# Tuning an antibody Fv against a putative chromosome region maintenance protein

The most distinctive residue of this site was the methionine at the very start of the target chain, which offered an antibody both a flexible hydrophobic side chain and a backbone available for hydrogen bonding. The target was a putative chromosome region maintenance protein from Ecdysozoa, possibly just one domain of it.

Target sequence: MADQATKLLDFSEKLDINLLDNIVTCMYSGSGEQQKLAQEILTHLKEHPEAWTRVDTILEYSNNLQTKYFALQILEQVIKTRWKVLPRNQCDDKRFFNKKYIVA

Starting Fv: VH: QVQLVQSGSEVKKPGASVTVSCKASGYISPYAVIHWVRQAPGQGLEWIGWIILGIDMINYGQKFEDRVSMTRETSISTAYMELRSLRSDDTAVYYCLTIRHRSDLPSVYWGQGTLVTVSS VL: DIQMTQSPSTLSASVGDRVTITCRASQTVNDYLAWYQQKPGKAPNILIYKTSNRANGVPARFSGGGSGTEFTLTISGLQPDDFATYYCQQSFDLRVTFGQGTKVEIK

Predicted structure:
Amino acid sequence: MADQATKLLDFSEKLDINLLDNIVTCMYSGSGEQQKLAQEILTHLKEHPEAWTRVDTILEYSNNLQTKYFALQILEQVIKTRWKVLPRNQCDDKRFFNKKYIVA
Amino acid sequence: QVQLVQSGSEVKKPGASVTVSCKASGYISPYAVIHWVRQAPGQGLEWIGWIILGIDMINYGQKFEDRVSMTRETSISTAYMELRSLRSDDTAVYYCLTIRHRSDLPSVYWGQGTLVTVSS
Amino acid sequence: DIQMTQSPSTLSASVGDRVTITCRASQTVNDYLAWYQQKPGKAPNILIYKTSNRANGVPARFSGGGSGTEFTLTISGLQPDDFATYYCQQSFDLRVTFGQGTKVEIK
Repeated sequence: MADQATKLLDFSEKLDINLLDNIVTCMYSGSGEQQKLAQEILTHLKEHPEAWTRVDTILEYSNNLQTKYFALQILEQVIKTRWKVLPRNQCDDKRFFNKKYIVA
Repeated sequence: QVQLVQSGSEVKKPGASVTVSCKASGYISPYAVIHWVRQAPGQGLEWIGWIILGIDMINYGQKFEDRVSMTRETSISTAYMELRSLRSDDTAVYYCLTIRHRSDLPSVYWGQGTLVTVSS
Repeated sequence: DIQMTQSPSTLSASVGDRVTITCRASQTVNDYLAWYQQKPGKAPNILIYKTSNRANGVPARFSGGGSGTEFTLTISGLQPDDFATYYCQQSFDLRVTFGQGTKVEIK
């Protein structure tokens, strides 16, 4: 189980949505050491510098509301932490990004 | 491609401790799981535990919980396994291994093994 | 820990034979079951992962099956290179366990 869970942190590979949904479910509904592992994996995923690259895929393909909420937390964190330092041309991308995800 | 290189063979007295190191060369995920497995002469494989390099999580086999400690130095991609209170039936080859998934195909990379001999 | 029991412990067979090794888990491991092959003096090699999927480079004569608590490894048309010891391994639980091994010997 641990080897599978840490796959989520490998951004050189395609995101496994079913694995992500299972780990999110384990975080919210699990117990014991498996829940603790799920929490650690998702914390590291949410804080990963490339985490924002996964948001579109999660929102499009996950059927799990808790997983979609997790993706929105990634988006919120990116906005709060990176908006202040982005160049002007990237601010146009930020507005598009917010419009796309907030309206949807 | 990853290669796991372990520390050299050791000869120990009963009651002593041993530490085996496992260093990854080549690419390894900063979140790789390093497993430790041993094999006594003529016997089967026995899982000892795992440690995740970049996450503060460890898990030990029930048989070893009281005698094993695993640590890591993530910056040099190295894991360590200490086995305490050695006895003669701890004589074995100790392996580290890691599993990398590429397009859902697992590759299992084993270290070369470290012979630990416990004799009086 | 989840106990993994293999049968038989030793198996004598001839080249060309079909052999089947069984692995039983003390509780469900879903499909998180792997098979490894080990030759004397070498580290094990993975053969089968997730019950029935062949690892990269593994010949088609190796097949895995089963579910839950009962699993099999079948070698159809045993070759000289297949005389080795085979281990099942569960990774459903966080604490991994191996079966005790099955040695396949030449008859």

Every structure here was predicted, and every effect on binding was a judgment computed from the modelled interface, not a measurement. Numbering runs sequentially along each chain instead of following an antibody scheme, and binder residues carry the label VH or VL.

In the starting model, VL surrounded target M1, while VH V33, H35, I99 and H101 gathered around target D3. CDR-H2 lay against the helical stretch from target E33 to H44, and CDR-H3 reached target K7 and E13. Each variant was made from the best design so far, called the parent, and compared with it.

## 1. VH R102K

VH R102, in CDR-H3, only grazed target E13. With lysine in its place, the modelled interface improved, and the variant became the parent.

The lysine kept the positive charge and made equally little contact with target E13, so the contacts did not explain the gain.

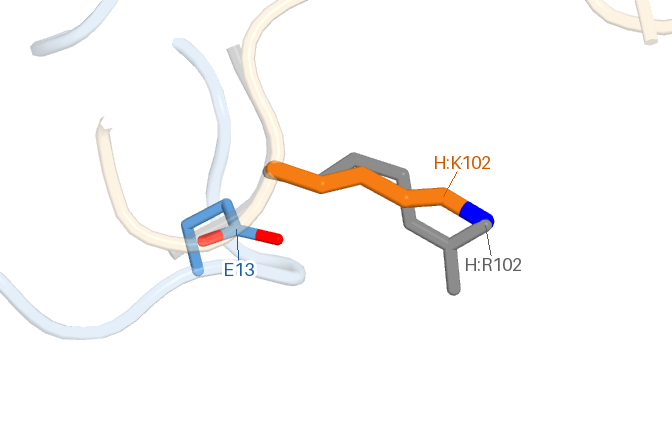
VH R102K beside target E13, with the old side chain in gray, the new one in orange and the target in blue. In every panel, a dashed line is a polar contact in that particular model; the text goes by what most predictions agree on, which may be fewer bonds.

## 2. VH G54T

Threonine replaced VH G54, a CDR-H2 residue that brushed target H44. The variant scored far below the parent and was set aside.

The threonine found no stable partner. Elsewhere, VH I52 lost its packing against target T6, and the parent's salt bridge between VL R95 and target E33 disappeared. Glycine permits backbone shapes that a beta-branched residue resists, so the change may have distorted the loop and shifted the whole Fv.

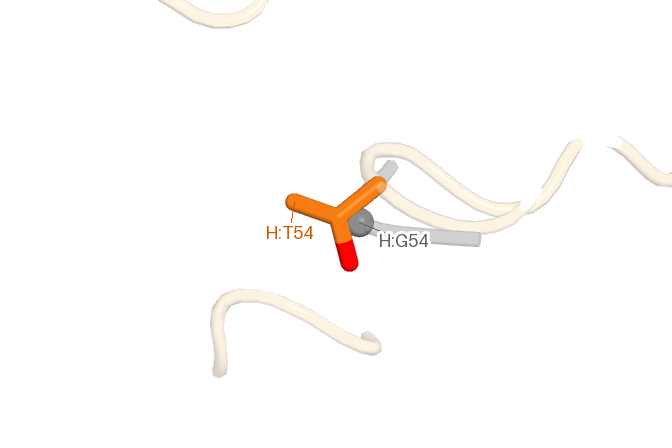
VH G54T, with no target residue near enough to be drawn.

## 3. VH H101R

VH H101, in CDR-H3, lay against target D3 and K7 and hydrogen-bonded to target Q4. Changing it to arginine was predicted to be very damaging, and the parent was kept.

The arginine retained only packing against target Q4. Although the acidic target D3 might seem to invite a positive charge, a long cationic side chain probably fitted poorly so near target K7.

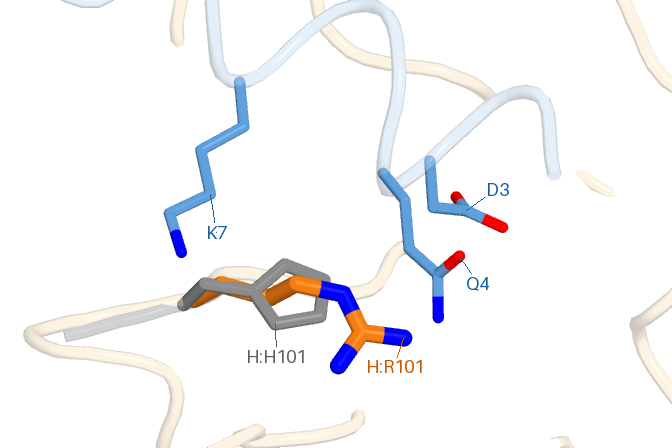
VH H101R with target D3, Q4 and K7.

## 4. VH Y31I + VH S103N

VH Y31 in CDR-H1 rested on target L9, and VH S103 in CDR-H3 made a backbone hydrogen bond to target E13. When they became isoleucine and asparagine, predicted binding was sharply reduced, and neither change was retained.

The Fv could no longer be placed on the target with confidence. Losing the broad aromatic surface against target L9 was a plausible cause, but the two changes could not be judged separately.

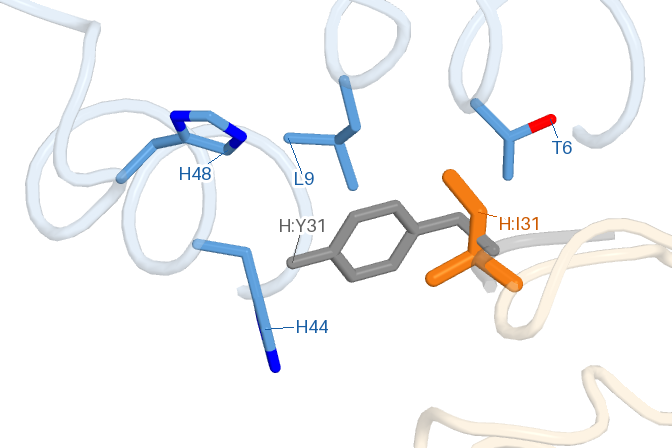
VH Y31I with target T6, L9, H44 and H48.

## 5. VH I55Y

Tyrosine was substituted for VH I55, the CDR-H2 residue that leaned on target H44. This variant was predicted to bind far worse, so the parent stood.

No reliable bound arrangement emerged from which to read new contacts. The ring may have been too large for the space beside the target helix.

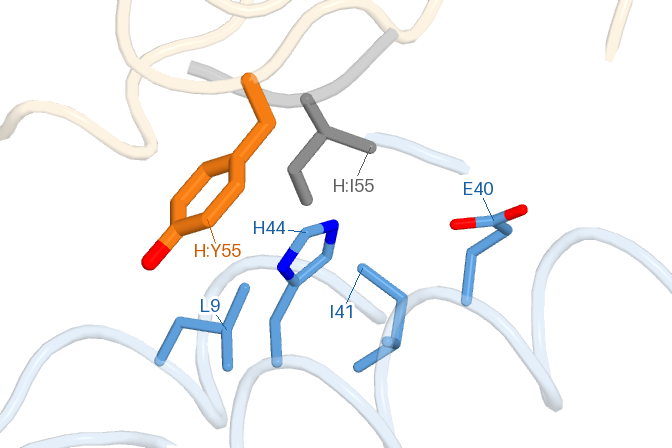
VH I55Y with target L9, E40, I41 and H44.

## 6. VL Y32W

VL Y32, in CDR-L1, packed against target Q4 in the parent. Enlarging it to tryptophan left predicted binding essentially unchanged, and the tyrosine stayed.

The indole reached target M1 as well as Q4. There was apparently room for a bigger ring, but the extra contact brought no evident advantage.

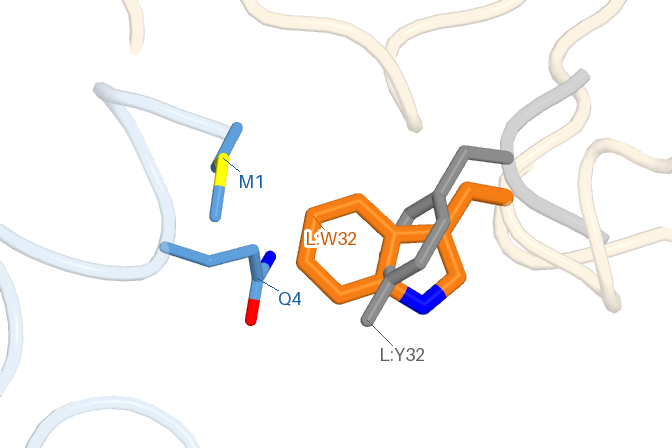
VL Y32W with target M1 and Q4.

## 7. VH I55K

VH I55, still lying against target H44, was next changed to lysine. The modelled interface deteriorated severely, and the change was dropped.

As with tyrosine, the placement of the Fv became uncertain, even though target E40 offered an opposite charge nearby. Together, the two substitutions suggested that this spot suited a compact hydrophobic side chain better than a long or bulky one.

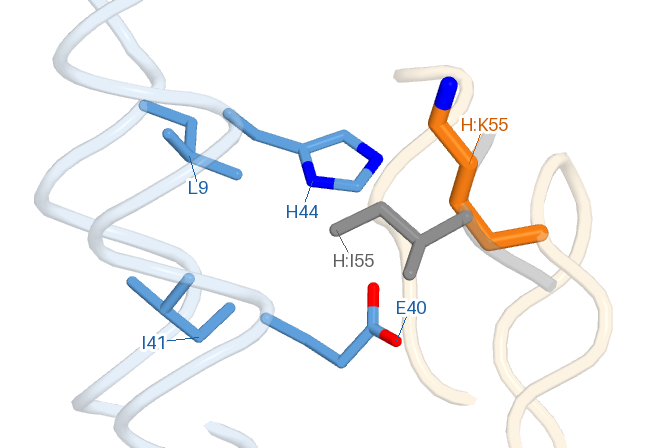
VH I55K with target L9, E40, I41 and H44.

## 8. VL D93T

Threonine took the place of VL D93, a CDR-L3 residue in marginal contact with target M1 and Q34. The variant scored below the parent and was not carried forward.

The threonine touched the same residues just as faintly, but VL R95 lost its salt bridge to target E33. The cost may therefore have been indirect, arising from a change in how the loop presented its other side chains.

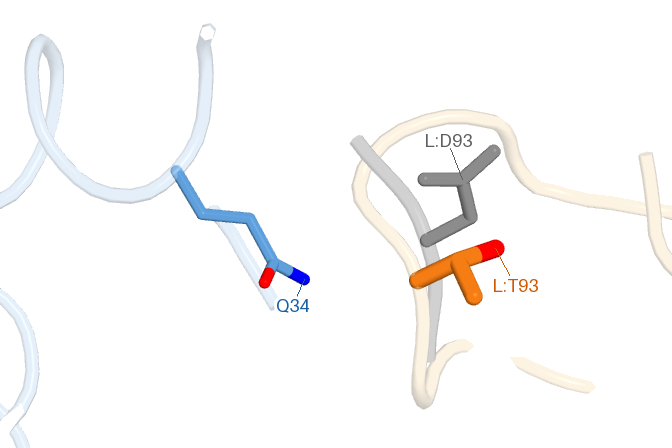
VL D93T with target Q34.

## 9. VH K102R + VL R95L

VH K102, which skimmed target E13, was returned to arginine, while VL R95 in CDR-L3, salt-bridged to target E33, became leucine. The pair was predicted to be highly damaging, leaving the parent in place.

VH R102 now formed a salt bridge with target E13. However, VL L95 had no lasting target contact, and VH N59 also lost its hydrogen bond to target E33. Stripping that carboxylate of polar partners probably contributed, although variant 1 indicated that the return to arginine carried a cost of its own.

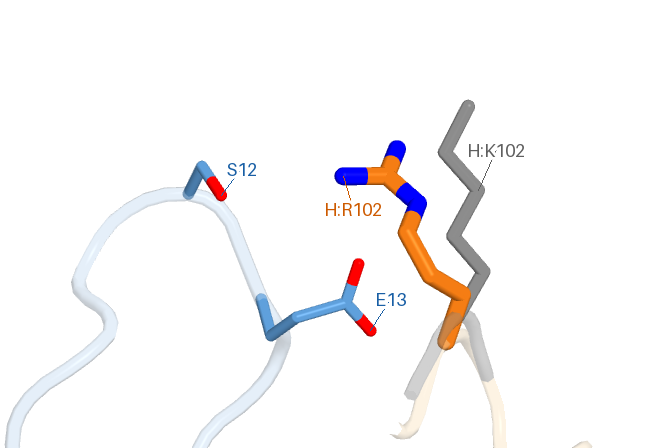
VH K102R with target S12 and E13.

## 10. VL L94G

VL L94, in CDR-L3, nestled among target M1, E33, Q34 and L37. Replacing it with glycine reduced predicted binding, so the leucine was kept.

The glycine made only a glancing contact with target L37. New packing appeared between VH H101 and target Q4, VL Y32 and target M1, and VL F92 and target Q34, but did not compensate. Removing the side chain probably left a gap and may also have loosened the loop.

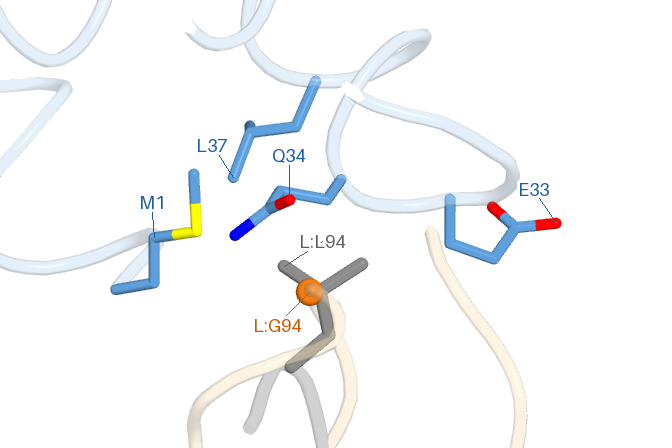
VL L94G with target M1, E33, Q34 and L37.

## 11. VL R95K

VL R95, the salt-bridge partner of target E33, was changed to lysine. This was predicted to be advantageous, and the variant became the parent, with VH R102K still in place.

In this model the lysine only just reached target E33, so the contacts did not account for the improvement. Unlike the leucine of variant 9, however, it kept a positive charge near the carboxylate.

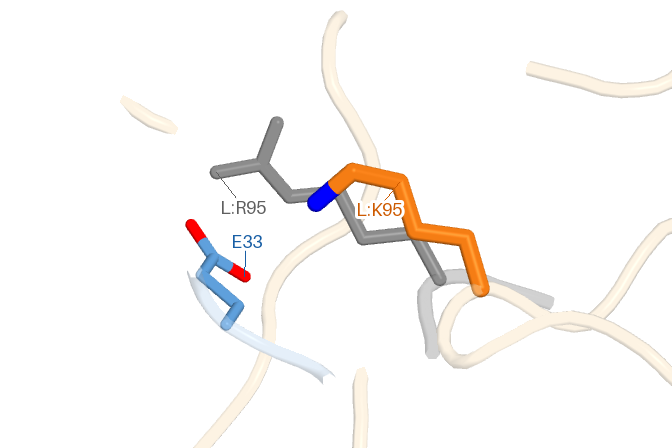
VL R95K with target E33.

## 12. VL Y32L + VL L94V

Leucine replaced VL Y32, which lay on target Q4, and valine replaced VL L94, which contacted target M1, E33, Q34 and L37. The variant was predicted to bind better, and both changes passed into the new parent.

VL L32 still met target Q4, and VL V94 kept target M1, E33 and Q34, while VH W50 picked up target L37. Packing was lost between VH Y31 and target H44, VH V33 and target D3, and VH I55 and target E40. Like charges also drew together, with framework VH E65 near target E33 and VL K50 near target K7. The smaller side chains may have let the Fv settle more favorably overall, but neither change could be credited alone.

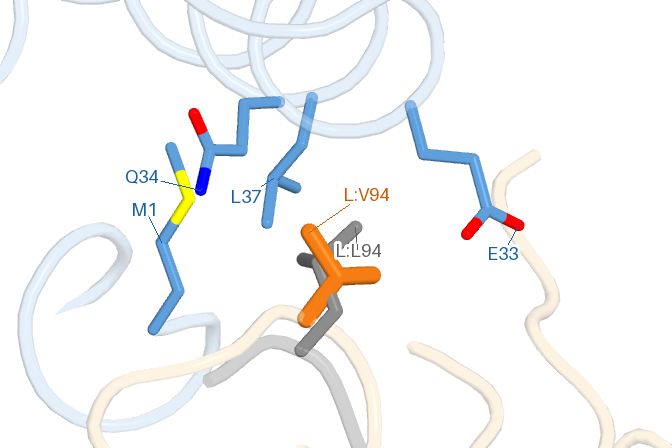
VL L94V with target M1, E33, Q34 and L37.

## 13. VH S103D

VH S103, linked to target E13 by a backbone hydrogen bond, became aspartate. The change was predicted to be tolerated, with no clear gain, and was not adopted.

The hydrogen bond survived despite the new negative charge beside target E13, and VH I55 regained contact with target E40. A bond made through the backbone may have depended little on the side chain.

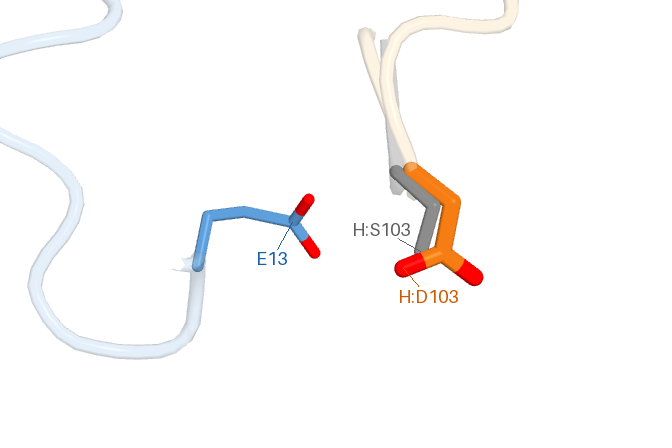
VH S103D with target E13.

## 14. VH H101Y + VL F92I

In this parent, VH H101 packed against target D3 and K7, while VL F92 in CDR-L3 scarcely reached target M1. With tyrosine and isoleucine in their respective places, the variant scored about level with the parent, which was retained.

The tyrosine preserved the packing and added a hydrogen bond to target Q4, and the isoleucine remained at the fringe of target M1. Another uncharged ring seemed able to stand in for histidine where arginine had not.

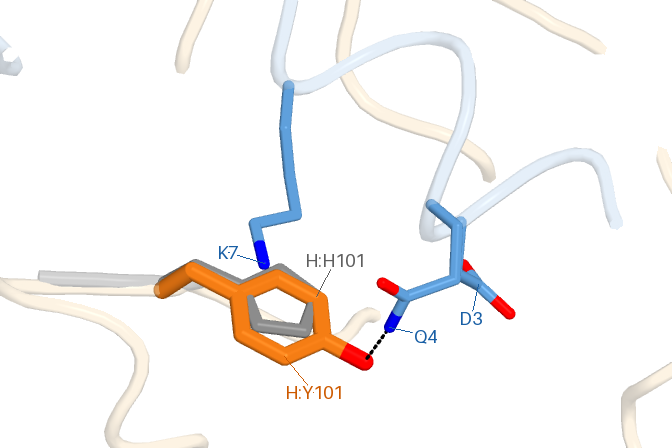
VH H101Y with target D3, Q4 and K7.

## 15. VH M57Y + VH H101E

VH M57 in CDR-H2, which stretched across target K36, L37 and E40, became tyrosine, and VH H101, against target D3 and K7, became glutamate. Predicted binding hardly moved, and the parent stayed.

The tyrosine covered target L37 and E40 but not K36. The glutamate gave up target D3 while packing against target K7 and forming a salt bridge with it, and VH I55 again met target E40. Gains and losses may have cancelled. The new bridge fitted the idea that target K7 made an acid more acceptable here than arginine.

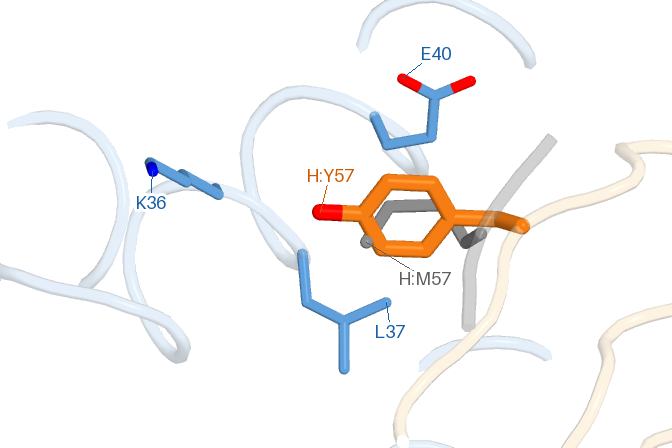
VH M57Y with target K36, L37 and E40.

## 16. VH M57S

VH M57 was then shortened to serine, removing the side chain that spanned target K36, L37 and E40. The modelled interface neither improved nor deteriorated appreciably, so methionine remained.

The serine hydrogen-bonded to target E40 in place of the old packing. Either that bond compensated, or the packing had contributed little, which would also fit the tolerance of tyrosine in variant 15.

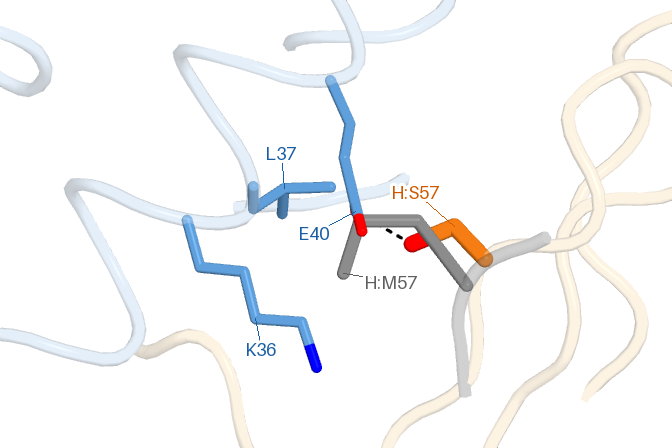
VH M57S with target K36, L37 and E40.

## 17. VL L32S + VL S91V

Serine replaced VL L32, which touched target Q4, and valine replaced VL S91 in CDR-L3, whose backbone hydrogen-bonded to that of target M1. The pair was predicted to be roughly neutral and was not taken forward.

VL S32 had no consistent target contact, but VL V91 kept the backbone bond, and VH V33 returned to target D3. The main-chain pairing evidently did not require serine, and the contact with target Q4 seemed dispensable in this combination.

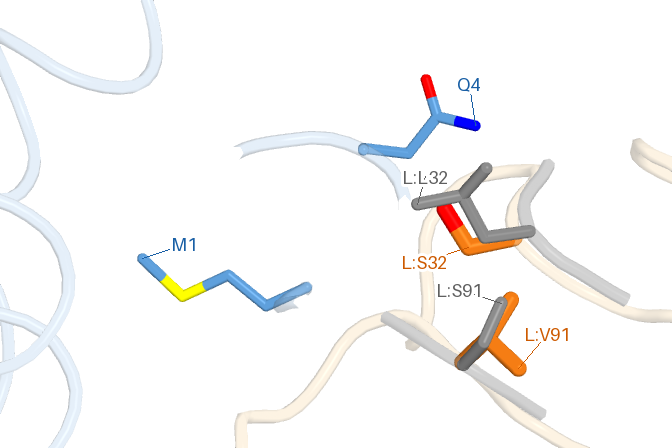
VL L32S + VL S91V with target M1 and Q4.

## 18. VL D93W

VL D93, which by now also shared a main-chain hydrogen bond with target M1, was changed to tryptophan. Predicted binding was about the same, and the parent was kept.

The tryptophan preserved that bond and added packing against target Q34. A negative charge thus appeared unnecessary here. The earlier cost of threonine may have reflected its beta-branching or the different parent in which it was tried.

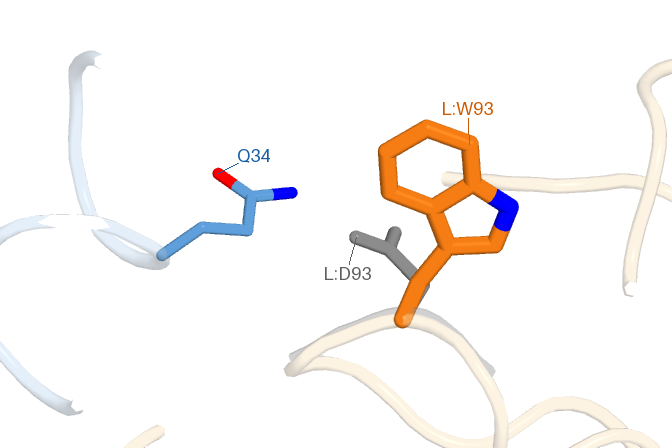
VL D93W with target Q34.

## The resulting design

The best design overall was variant 12, carrying VH R102K + VL Y32L + VL L94V + VL R95K. It was predicted to bind far better than the starting Fv, and its interface was modelled with confidence.

Final Fv: VH: QVQLVQSGSEVKKPGASVTVSCKASGYISPYAVIHWVRQAPGQGLEWIGWIILGIDMINYGQKFEDRVSMTRETSISTAYMELRSLRSDDTAVYYCLTIRHKSDLPSVYWGQGTLVTVSS VL: DIQMTQSPSTLSASVGDRVTITCRASQTVNDLLAWYQQKPGKAPNILIYKTSNRANGVPARFSGGGSGTEFTLTISGLQPDDFATYYCQQSFDVKVTFGQGTKVEIK

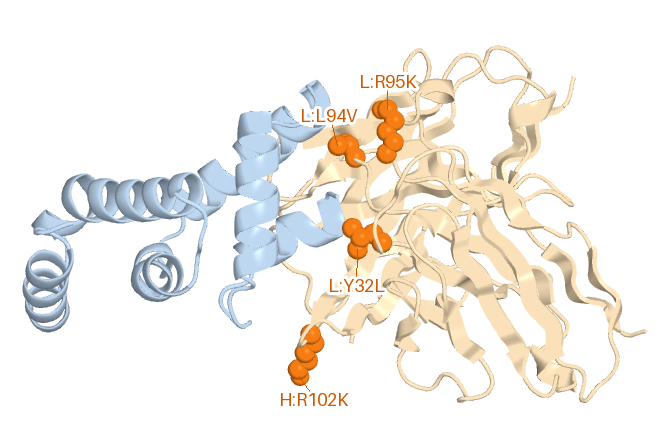
The whole final complex, with the target in pale blue, the binder in pale orange and the side chains that differ from the start as orange spheres.

## What this target wanted from a binder

The predictions favored a binder that held the target's N-terminal segment and the neighboring helical face together. Target M1 paired with the backbones of VL 91 and 93, while an aliphatic side chain at VL 94 filled the space among target M1, E33 and Q34. Valine there, together with leucine at VL 32, was the preferred combination. VH H35 and I99 held target D3, VH W50 covered target A2 and L37, and VH D104 paired with target K7, although none of these was varied.

Near target E33, the models favored a positive charge at VL 95, preferably lysine, which formed a salt bridge in the final complex alongside the hydrogen bond from VH N59. Lysine was also preferred to arginine at VH 102, for no visible reason. In CDR-H2, they favored glycine at VH 54 and the compact, hydrophobic isoleucine at VH 55 against target H44. VH 101 accepted histidine and, in paired changes, tyrosine or glutamate. VH 57 and VL 32 accommodated a wide range of sizes.

The changes to avoid, by these predictions, were threonine at VH 54 or VL 93, a bulky or charged residue at VH 55, arginine at VH 101 and glycine at VL 94. VH Y31I + VH S103N and VH K102R + VL R95L were strongly disfavored as pairs. Added contacts alone were a poor guide, and the predicted gains all came from moves to somewhat smaller side chains that kept their charge or hydrophobic character.